Designing a minibinder against CbpM

A phenylalanine on a helix of the bacterial chaperone modulatory protein CbpM offers a binder an aromatic surface among polar and acidic neighbours. The starting design, an 89-residue minibinder, meets this site with its first and third helices.

Target sequence: MLSDIHTANYHLSFEELCLSANVSQKTMFELVQNDIAIPVAGAQPPQWLFHVTCVTKVKKAARLNRDLDIGWADLYLVLNLLDEIEQLKNENDQLKQQLGRLL

Starting binder: SNLYELVQDQKESAAKNVEKLVSHAKALPAEKAGELGEAALAEFNEKMAEIEKEIDEDDEEKGWAVLAKIIALRQEILARLREILAEYN

Folding the sequences together gives this model.
């Protein structure tokens, strides 16, 4: 519904994603091959399109690789664990708010 | 600096990353995990060898197709290795 209204305005090509995230093409190929950046269209790299929300994830993945030496193959698991931690923190905060209303 | 060099770079990178997860599977106490990891590595090597036959330095469209196949193969094998690691850890 809402995603369909603005789909044409929320896509980046492979080259645009590299520029927006300030990463090399080689880094981007690593992220695609490890399922961290997933094209929404295109059979071959020159035709790939990515949702603009990939910029944030690509930046985060590149920082983890660069600053913590987390290997490309290990990034998928690490990013999923970090997402799970964030989800649990949000749920914990919501439960604390609900408990505060009862007490 | 051209597409041929990129294909070679991504081929080498795919092998390195697959071998890393295979080493993780072989380090697990369950010997079955290592056996499944070795099987995944063997399949990767076999399929990569077939993809390498398609490399044509002078055909740009084939070069992009080969690159896409390398990416898809790595994704398939890594997904299988991640499942092994999740099951036997």
């Amino acid at each position: 519904m809402l995603s369909d209204i603005h789909t044409a305005n929320y896509h980046l090509s492979f080259e645009e994603l590299c520029l927006s995230a300030n990463v090399s093409q080689k880094t981007m190929f690593e992220l695609v091959q490890n399922d961290i950046a997933i094209p929404v269209a295109g059979a071959q790299p020159p035709q790939w399109l990515f949702h603009v929300t990939c910029v944030t994830k690509v930046k985060k993945a590149a920082r983890l690789n660069r600053d913590l030496d987390i290997g490309w193959a290990d990034l998928y698991l690490v990013l999923n664990l970090l997402d799970e931690i964030e989800q649990l923190k949000n749920e914990n905060d919501q439960l604390k708010q609900q408990l505060g209303r009862l007490l | 600096s051209n597409l041929y060099e990129l294909v070679q770079d991504q081929k080498e990178s795919a092998a390195k990353n697959v071998e890393k997860l295979v080493s993780h599977a072989k380090a697990l106490p369950a010997e079955k995990a290592g056996e499944l990891g070795e099987a995944a590595l063997a399949e990767f090597n076999e399929k990569m060898a077939e993809i390498e036959k398609e490399i044509d330095e002078d055909d740009e469209e084939k070069g992009w197709a080969v690159l896409a196949k390398i990416i898809a193969l790595r994704q398939e094998i890594l997904a299988r290795l991640r499942e092994i690691l999740a099951e036997y850890n």

None of these binders has been made or tested, and all structures and binding effects are computed. Each step makes a substitution in the template, meaning the best design so far.

1. Asn17, on binder helix 1, rests against target Ala73 and hydrogen bonds to its backbone. Would the binder bind better or worse with glutamine in place of Asn17? Prediction: Far worse, apparently. No reliable bound arrangement emerges. Glutamine's extra carbon may carry the amide beyond its backbone partner.

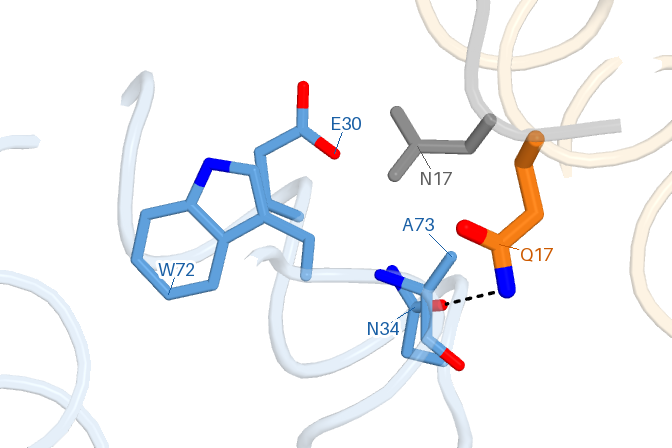
Glutamine (orange) in place of binder Asn17 (gray), with target Glu30, Asn34, Trp72 and Ala73 in blue. Throughout, dashed lines are the polar contacts of just the one model drawn; the description keeps to bonds found in a majority of the models.

2. Gln75, on binder helix 3, lies against target Gln33 and Asp35, hydrogen bonding to Asp35 and the Val32 backbone. How does tyrosine in place of Gln75 affect recognition of the target? Prediction: Recognition suffers greatly. The binder's placement becomes uncertain, perhaps because a bulky ring cannot reproduce the amide's hydrogen bonds.

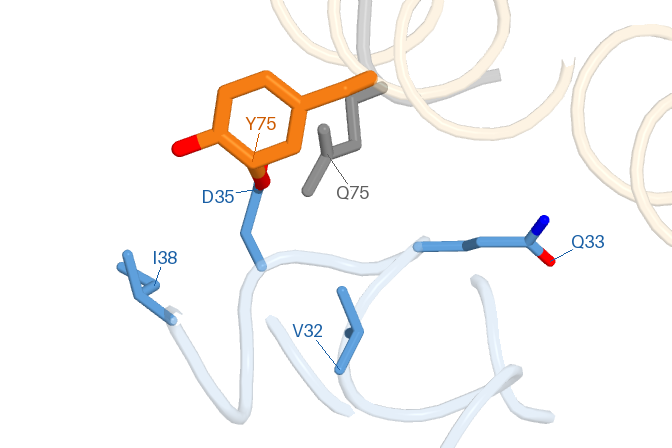
Tyrosine in place of Gln75, with target Val32, Gln33 and Asp35.

3. Leu67, on binder helix 3, sits against target Phe29 and Pro45. Does tyrosine in place of Leu67 make the association less stable? Prediction: Yes, much less stable. The complex has no dependable geometry. This nonpolar patch probably lacks room for a longer side chain with a polar tip.

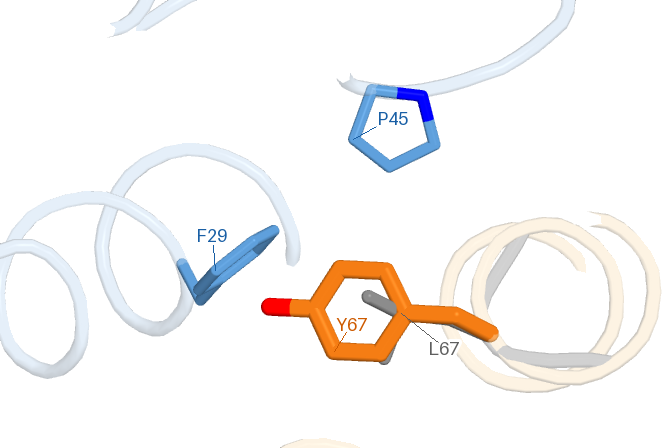
Tyrosine in place of Leu67, overlaid on the template's pose, with target Phe29 and Pro45.

4. Leu78, on binder helix 3, contacts target Asn34. Should methionine in place of Leu78 be considered a gain-of-binding variant? Prediction: No, it loses binding heavily. No clear binding mode is found. Both residues are nonpolar, so leucine's branched, less flexible shape may be what matters.

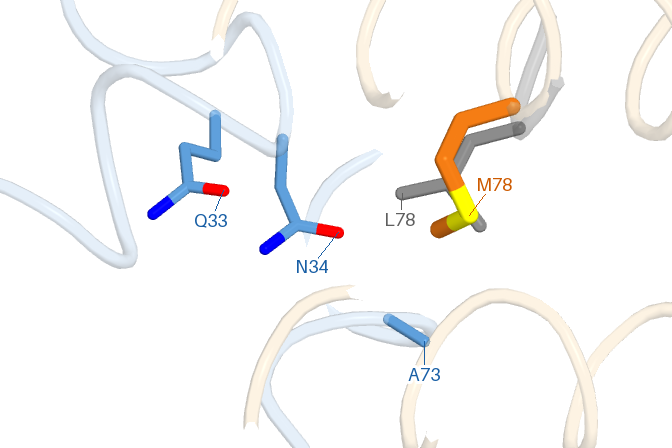
Methionine in place of Leu78, with target Gln33, Asn34 and Ala73.

5. His24, on binder helix 1, hydrogen bonds to target Asp74. Is arginine in place of His24 a help, a hindrance, or neither for binding? Prediction: A help. Arginine forms a salt bridge with Asp74, although binder Leu78 eases away from target Asn34. A full positive charge likely suits the carboxylate better than a mostly neutral histidine does. Arg24 enters the template.

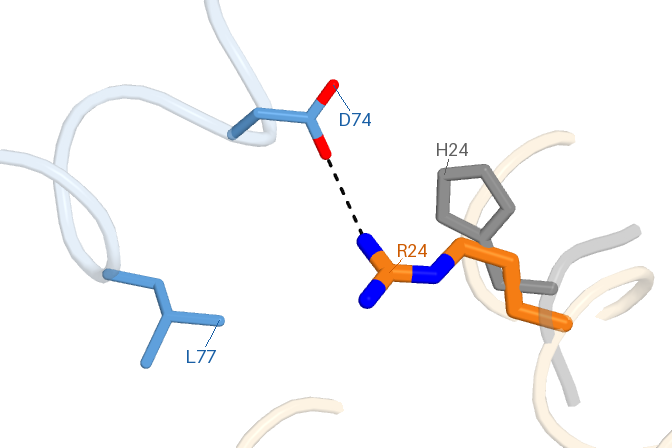
Arginine in place of His24, with target Asp74 and Leu77.

6. Tyr4, early in binder helix 1, has no lasting contact with the target. Would binding be better or worse with leucine in place of Tyr4? Prediction: Much worse. Leucine makes no lasting contact either, and binder Asp9 stops resting on target Lys26. Direct contacts do not explain the loss; the tyrosine might help position its helix.

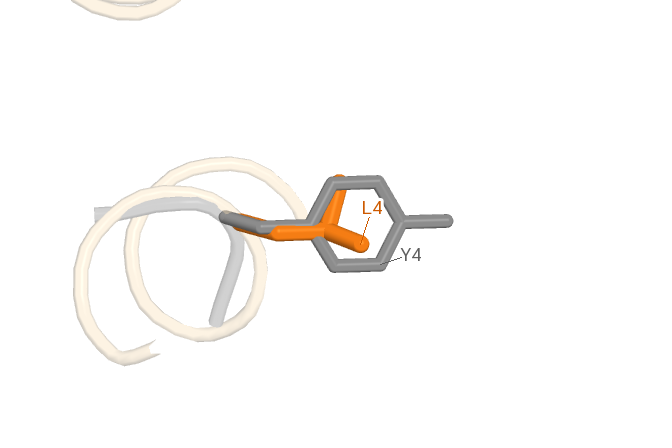
Leucine in place of Tyr4, with no target residue near enough to draw.

7. With Arg24 in the template, binder Leu78 only grazes target Gln33 and Asn34. What does methionine in place of Leu78 do to recognition now? Prediction: Recognition suffers badly. Once more the binder cannot be placed with confidence. Such light contact hardly accounts for this, so leucine may also support the binder's own structure.

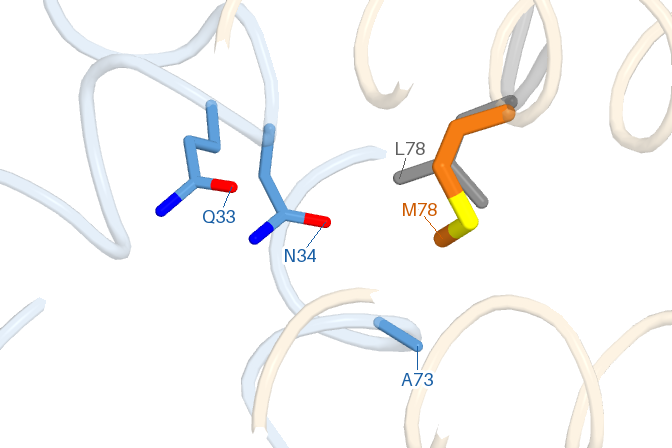
Methionine in place of Leu78 in the Arg24 template, with target Gln33, Asn34 and Ala73.

8. Ser13, on binder helix 1, hydrogen bonds to target Glu30. Does lysine in place of Ser13 destabilise the association? Prediction: Yes, severely. The model settles on no trustworthy complex. Although lysine complements glutamate in charge, it is probably too long for a gap that serine already spans.

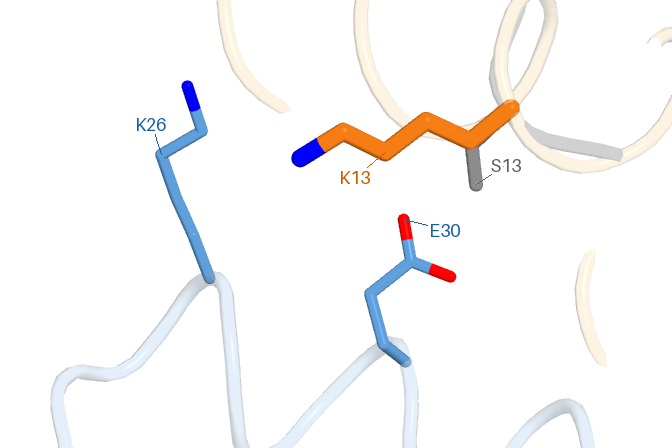
Lysine in place of Ser13, overlaid on the template's pose, with target Lys26 and Glu30.

9. Trp64, on binder helix 3, covers target Gln44, Pro45 and Pro46. Does histidine in place of Trp64 count as a gain of binding? Prediction: No, it is a large loss. The docking is left in doubt. Prolines pack well against broad aromatic faces, and histidine presumably offers too little surface.

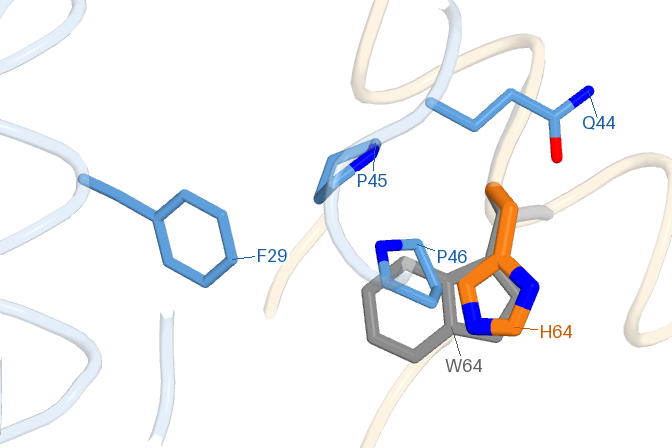
Histidine in place of Trp64, overlaid on the template's pose, with target Gln44, Pro45 and Pro46.

10. Arg74, on binder helix 3, forms a salt bridge with target Glu30, hydrogen bonds to Gln33 and Asn34, and leans on Gln33. What is the verdict on glycine in place of Arg74: help, hindrance, or neither? Prediction: A great help. Glycine scarcely reaches Gln33, but other contacts shift. Binder Asn17 gains a hydrogen bond to target Glu30, while binder Ile71 and Leu78 settle against target Val32 and Gln33, respectively. Binder Gln10 loses target Phe29, binder Leu67 loses target Pro45, and binder Gln75 gives up its backbone hydrogen bond. Removing a bulky side chain may let the helices seat better overall. Gly74 joins Arg24 in the template.

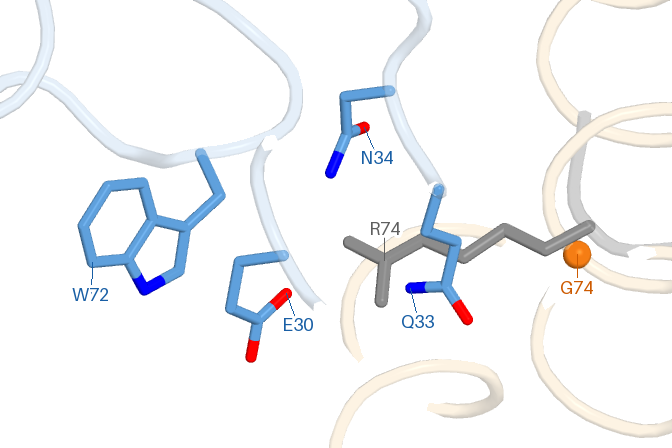
Glycine in place of Arg74, with target Glu30, Gln33 and Asn34.

11. Gln10, on binder helix 1, hydrogen bonds to target Gln33. Would the binder do better or worse with tryptophan in place of Gln10? Prediction: Far worse. The ring lies against target Phe29, Glu30 and Gln33 without that hydrogen bond. Binder Gln75 regains its backbone bond, but binder Asp9 loses its packing and salt bridge with target Lys26, and binder Ile71 leaves target Val32. The added bulk seems to displace useful contacts.

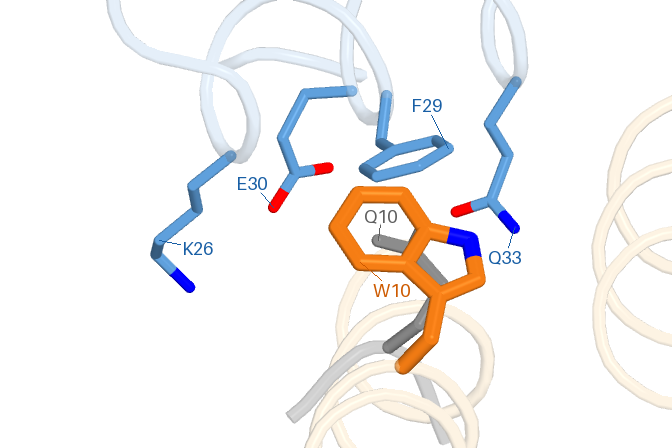
Tryptophan in place of Gln10, with target Lys26, Phe29, Glu30 and Gln33.

12. Binder Gly74 just brushes target Gln33. How is recognition affected by lysine in place of Gly74? Prediction: It suffers sharply. Lysine forms a salt bridge with target Glu30 and both touches and hydrogen bonds to Gln33. Meanwhile binder Asn17 and Gln75 lose their hydrogen bonds to target Glu30 and Asp35, and binder Ile71 loses target Val32. Like arginine, lysine appears to make its own contacts at its neighbours' expense.

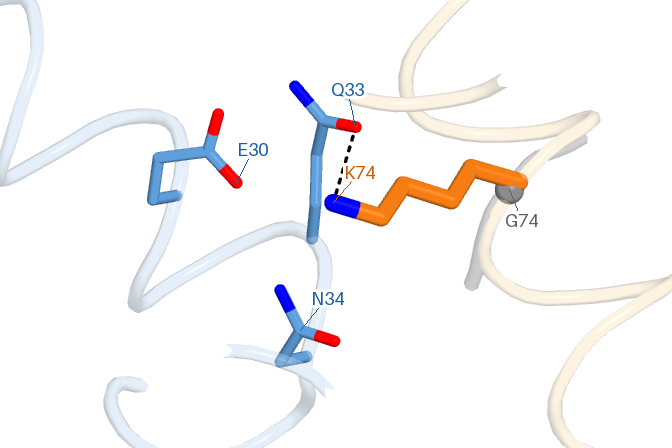
Lysine in place of Gly74, with target Glu30, Gln33 and Asn34.

13. Ala65, on binder helix 3, makes only glancing contact with Gln44 in a target loop. Does valine in place of Ala65 make the association less stable? Prediction: No, stability is about the same. Valine packs against Gln44, but this seemingly peripheral contact adds little. The template keeps alanine.

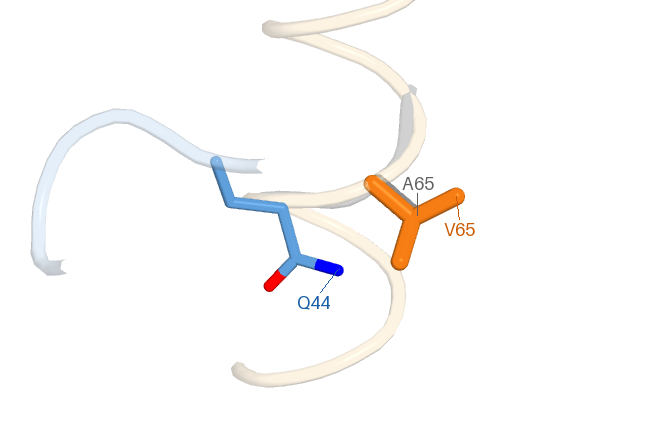
Valine in place of Ala65, with target Gln44.

14. Binder Gln10 still holds its hydrogen bond to target Gln33. Is aspartate in place of Gln10 a gain-of-binding variant? Prediction: No, binding falls steeply. No convincing bound structure results. Aspartate may be too short to reach Gln33, and nearby target Glu30 could repel its charge.

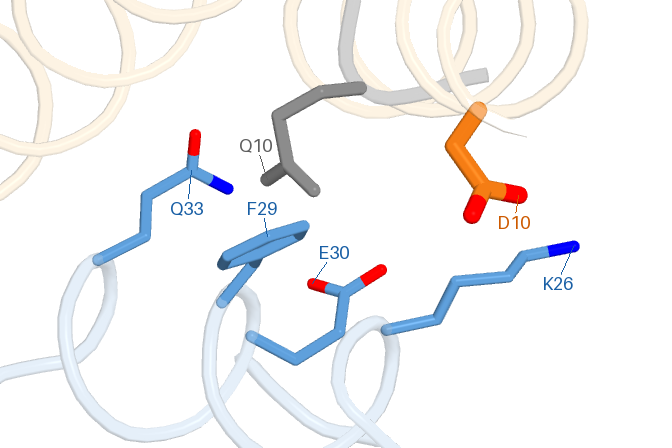
Aspartate in place of Gln10, overlaid on the template's pose, with target Phe29, Glu30 and Gln33.

15. Binder Asn17 now hydrogen bonds to target Glu30 and rests on Ala73. Does serine in place of Asn17 help binding, hinder it, or neither? Prediction: Neither, really. Serine only skims target Gln33 and Ala73. Given glutamine's result in the starting design, compact size may matter more here than a particular hydrogen bond. Asn17 stays.

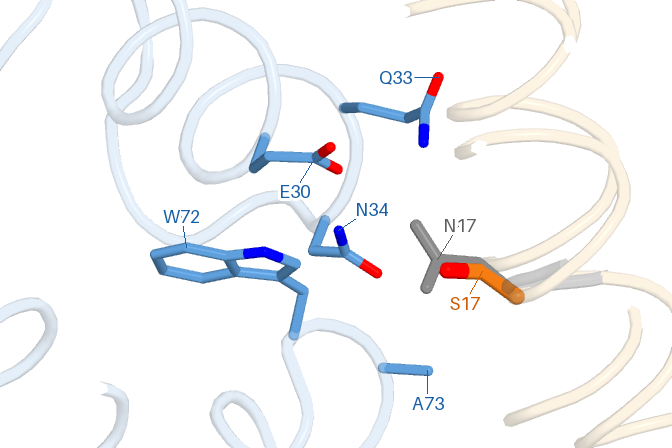
Serine in place of Asn17, with target Glu30, Gln33 and Ala73.

16. Binder Leu78 now sits against target Gln33. Would binding be better or worse with phenylalanine in place of Leu78? Prediction: Worse, apparently. The ring contacts target Gln33 and Asn34. Binder Gln75 gains packing and a backbone hydrogen bond with target Val32 but no longer packs against Asp35, suggesting that the ring nudges the helix into a poorer fit.

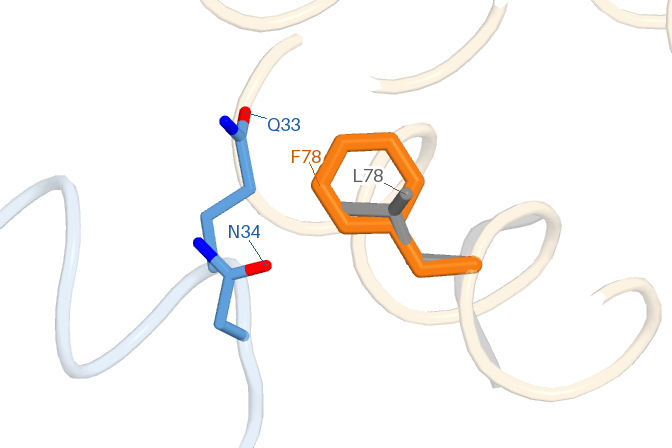
Phenylalanine in place of Leu78, with target Gln33 and Asn34.

17. Gln8, on binder helix 1, makes no persistent contact with the target. What effect does lysine in place of Gln8 have on recognition? Prediction: Recognition looks essentially the same. Lysine also stays clear of the target, probably facing solvent, and is not carried forward.

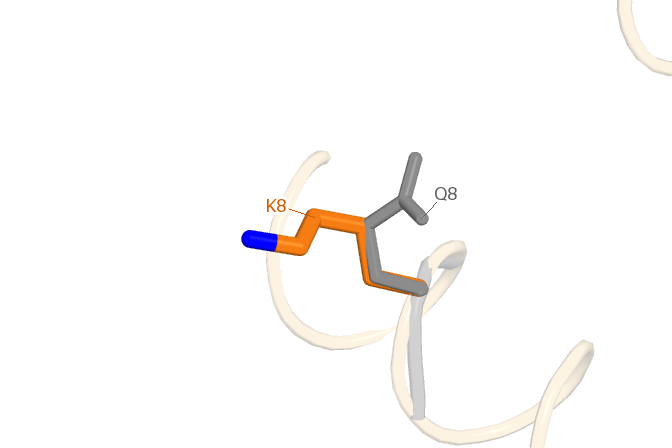
Lysine in place of Gln8, with no target residue near enough to draw.

The best design comes from step 10 and carries arginine in place of His24 and glycine in place of Arg74. It is predicted to bind far better than the starting design, with a confidently modelled interface.

Final binder: SNLYELVQDQKESAAKNVEKLVSRAKALPAEKAGELGEAALAEFNEKMAEIEKEIDEDDEEKGWAVLAKIIALGQEILARLREILAEYN

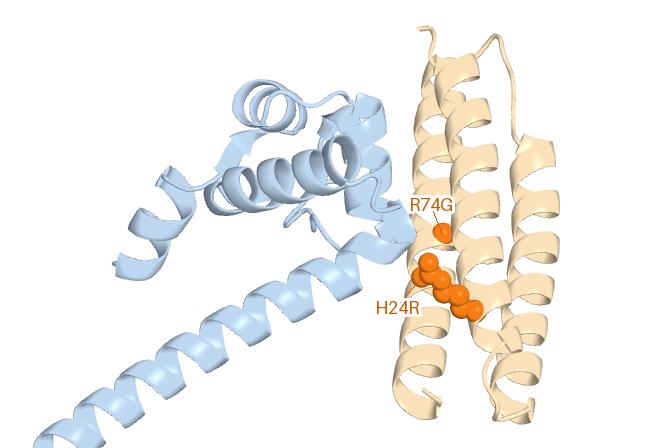
The final complex, with the target pale blue, the binder pale orange, and binder Arg24 and Gly74 as orange spheres.

The predictions favor a nonpolar core, with binder Leu6, Leu67 and Ile71 around target Phe29 and the broad ring of binder Trp64 over target Pro45 and Pro46. Beside it they favor neutral polar side chains of fitting length: binder Gln10 for target Gln33, binder Ser13 for target Glu30, binder Gln75 for target Asp35, and a compact asparagine or serine at position 17. Charge pairs complete the modelled interface, joining binder Lys20 and Arg24 to target Asp74, binder Arg82 to target Asp35, and binder Asp9 to target Lys26.

Among the residues tried, the predictions prefer glycine at binder position 74, leucine at 78 and tyrosine at 4, while the changes at 8 and 65 matter little. They argue against larger side chains at 10, 13, 17, 67 and 75, an acid at 10, and a smaller ring at 64. They also disfavor long basic residues at 74, where even a salt bridge seems to be worth less than a good fit for the surrounding side chains.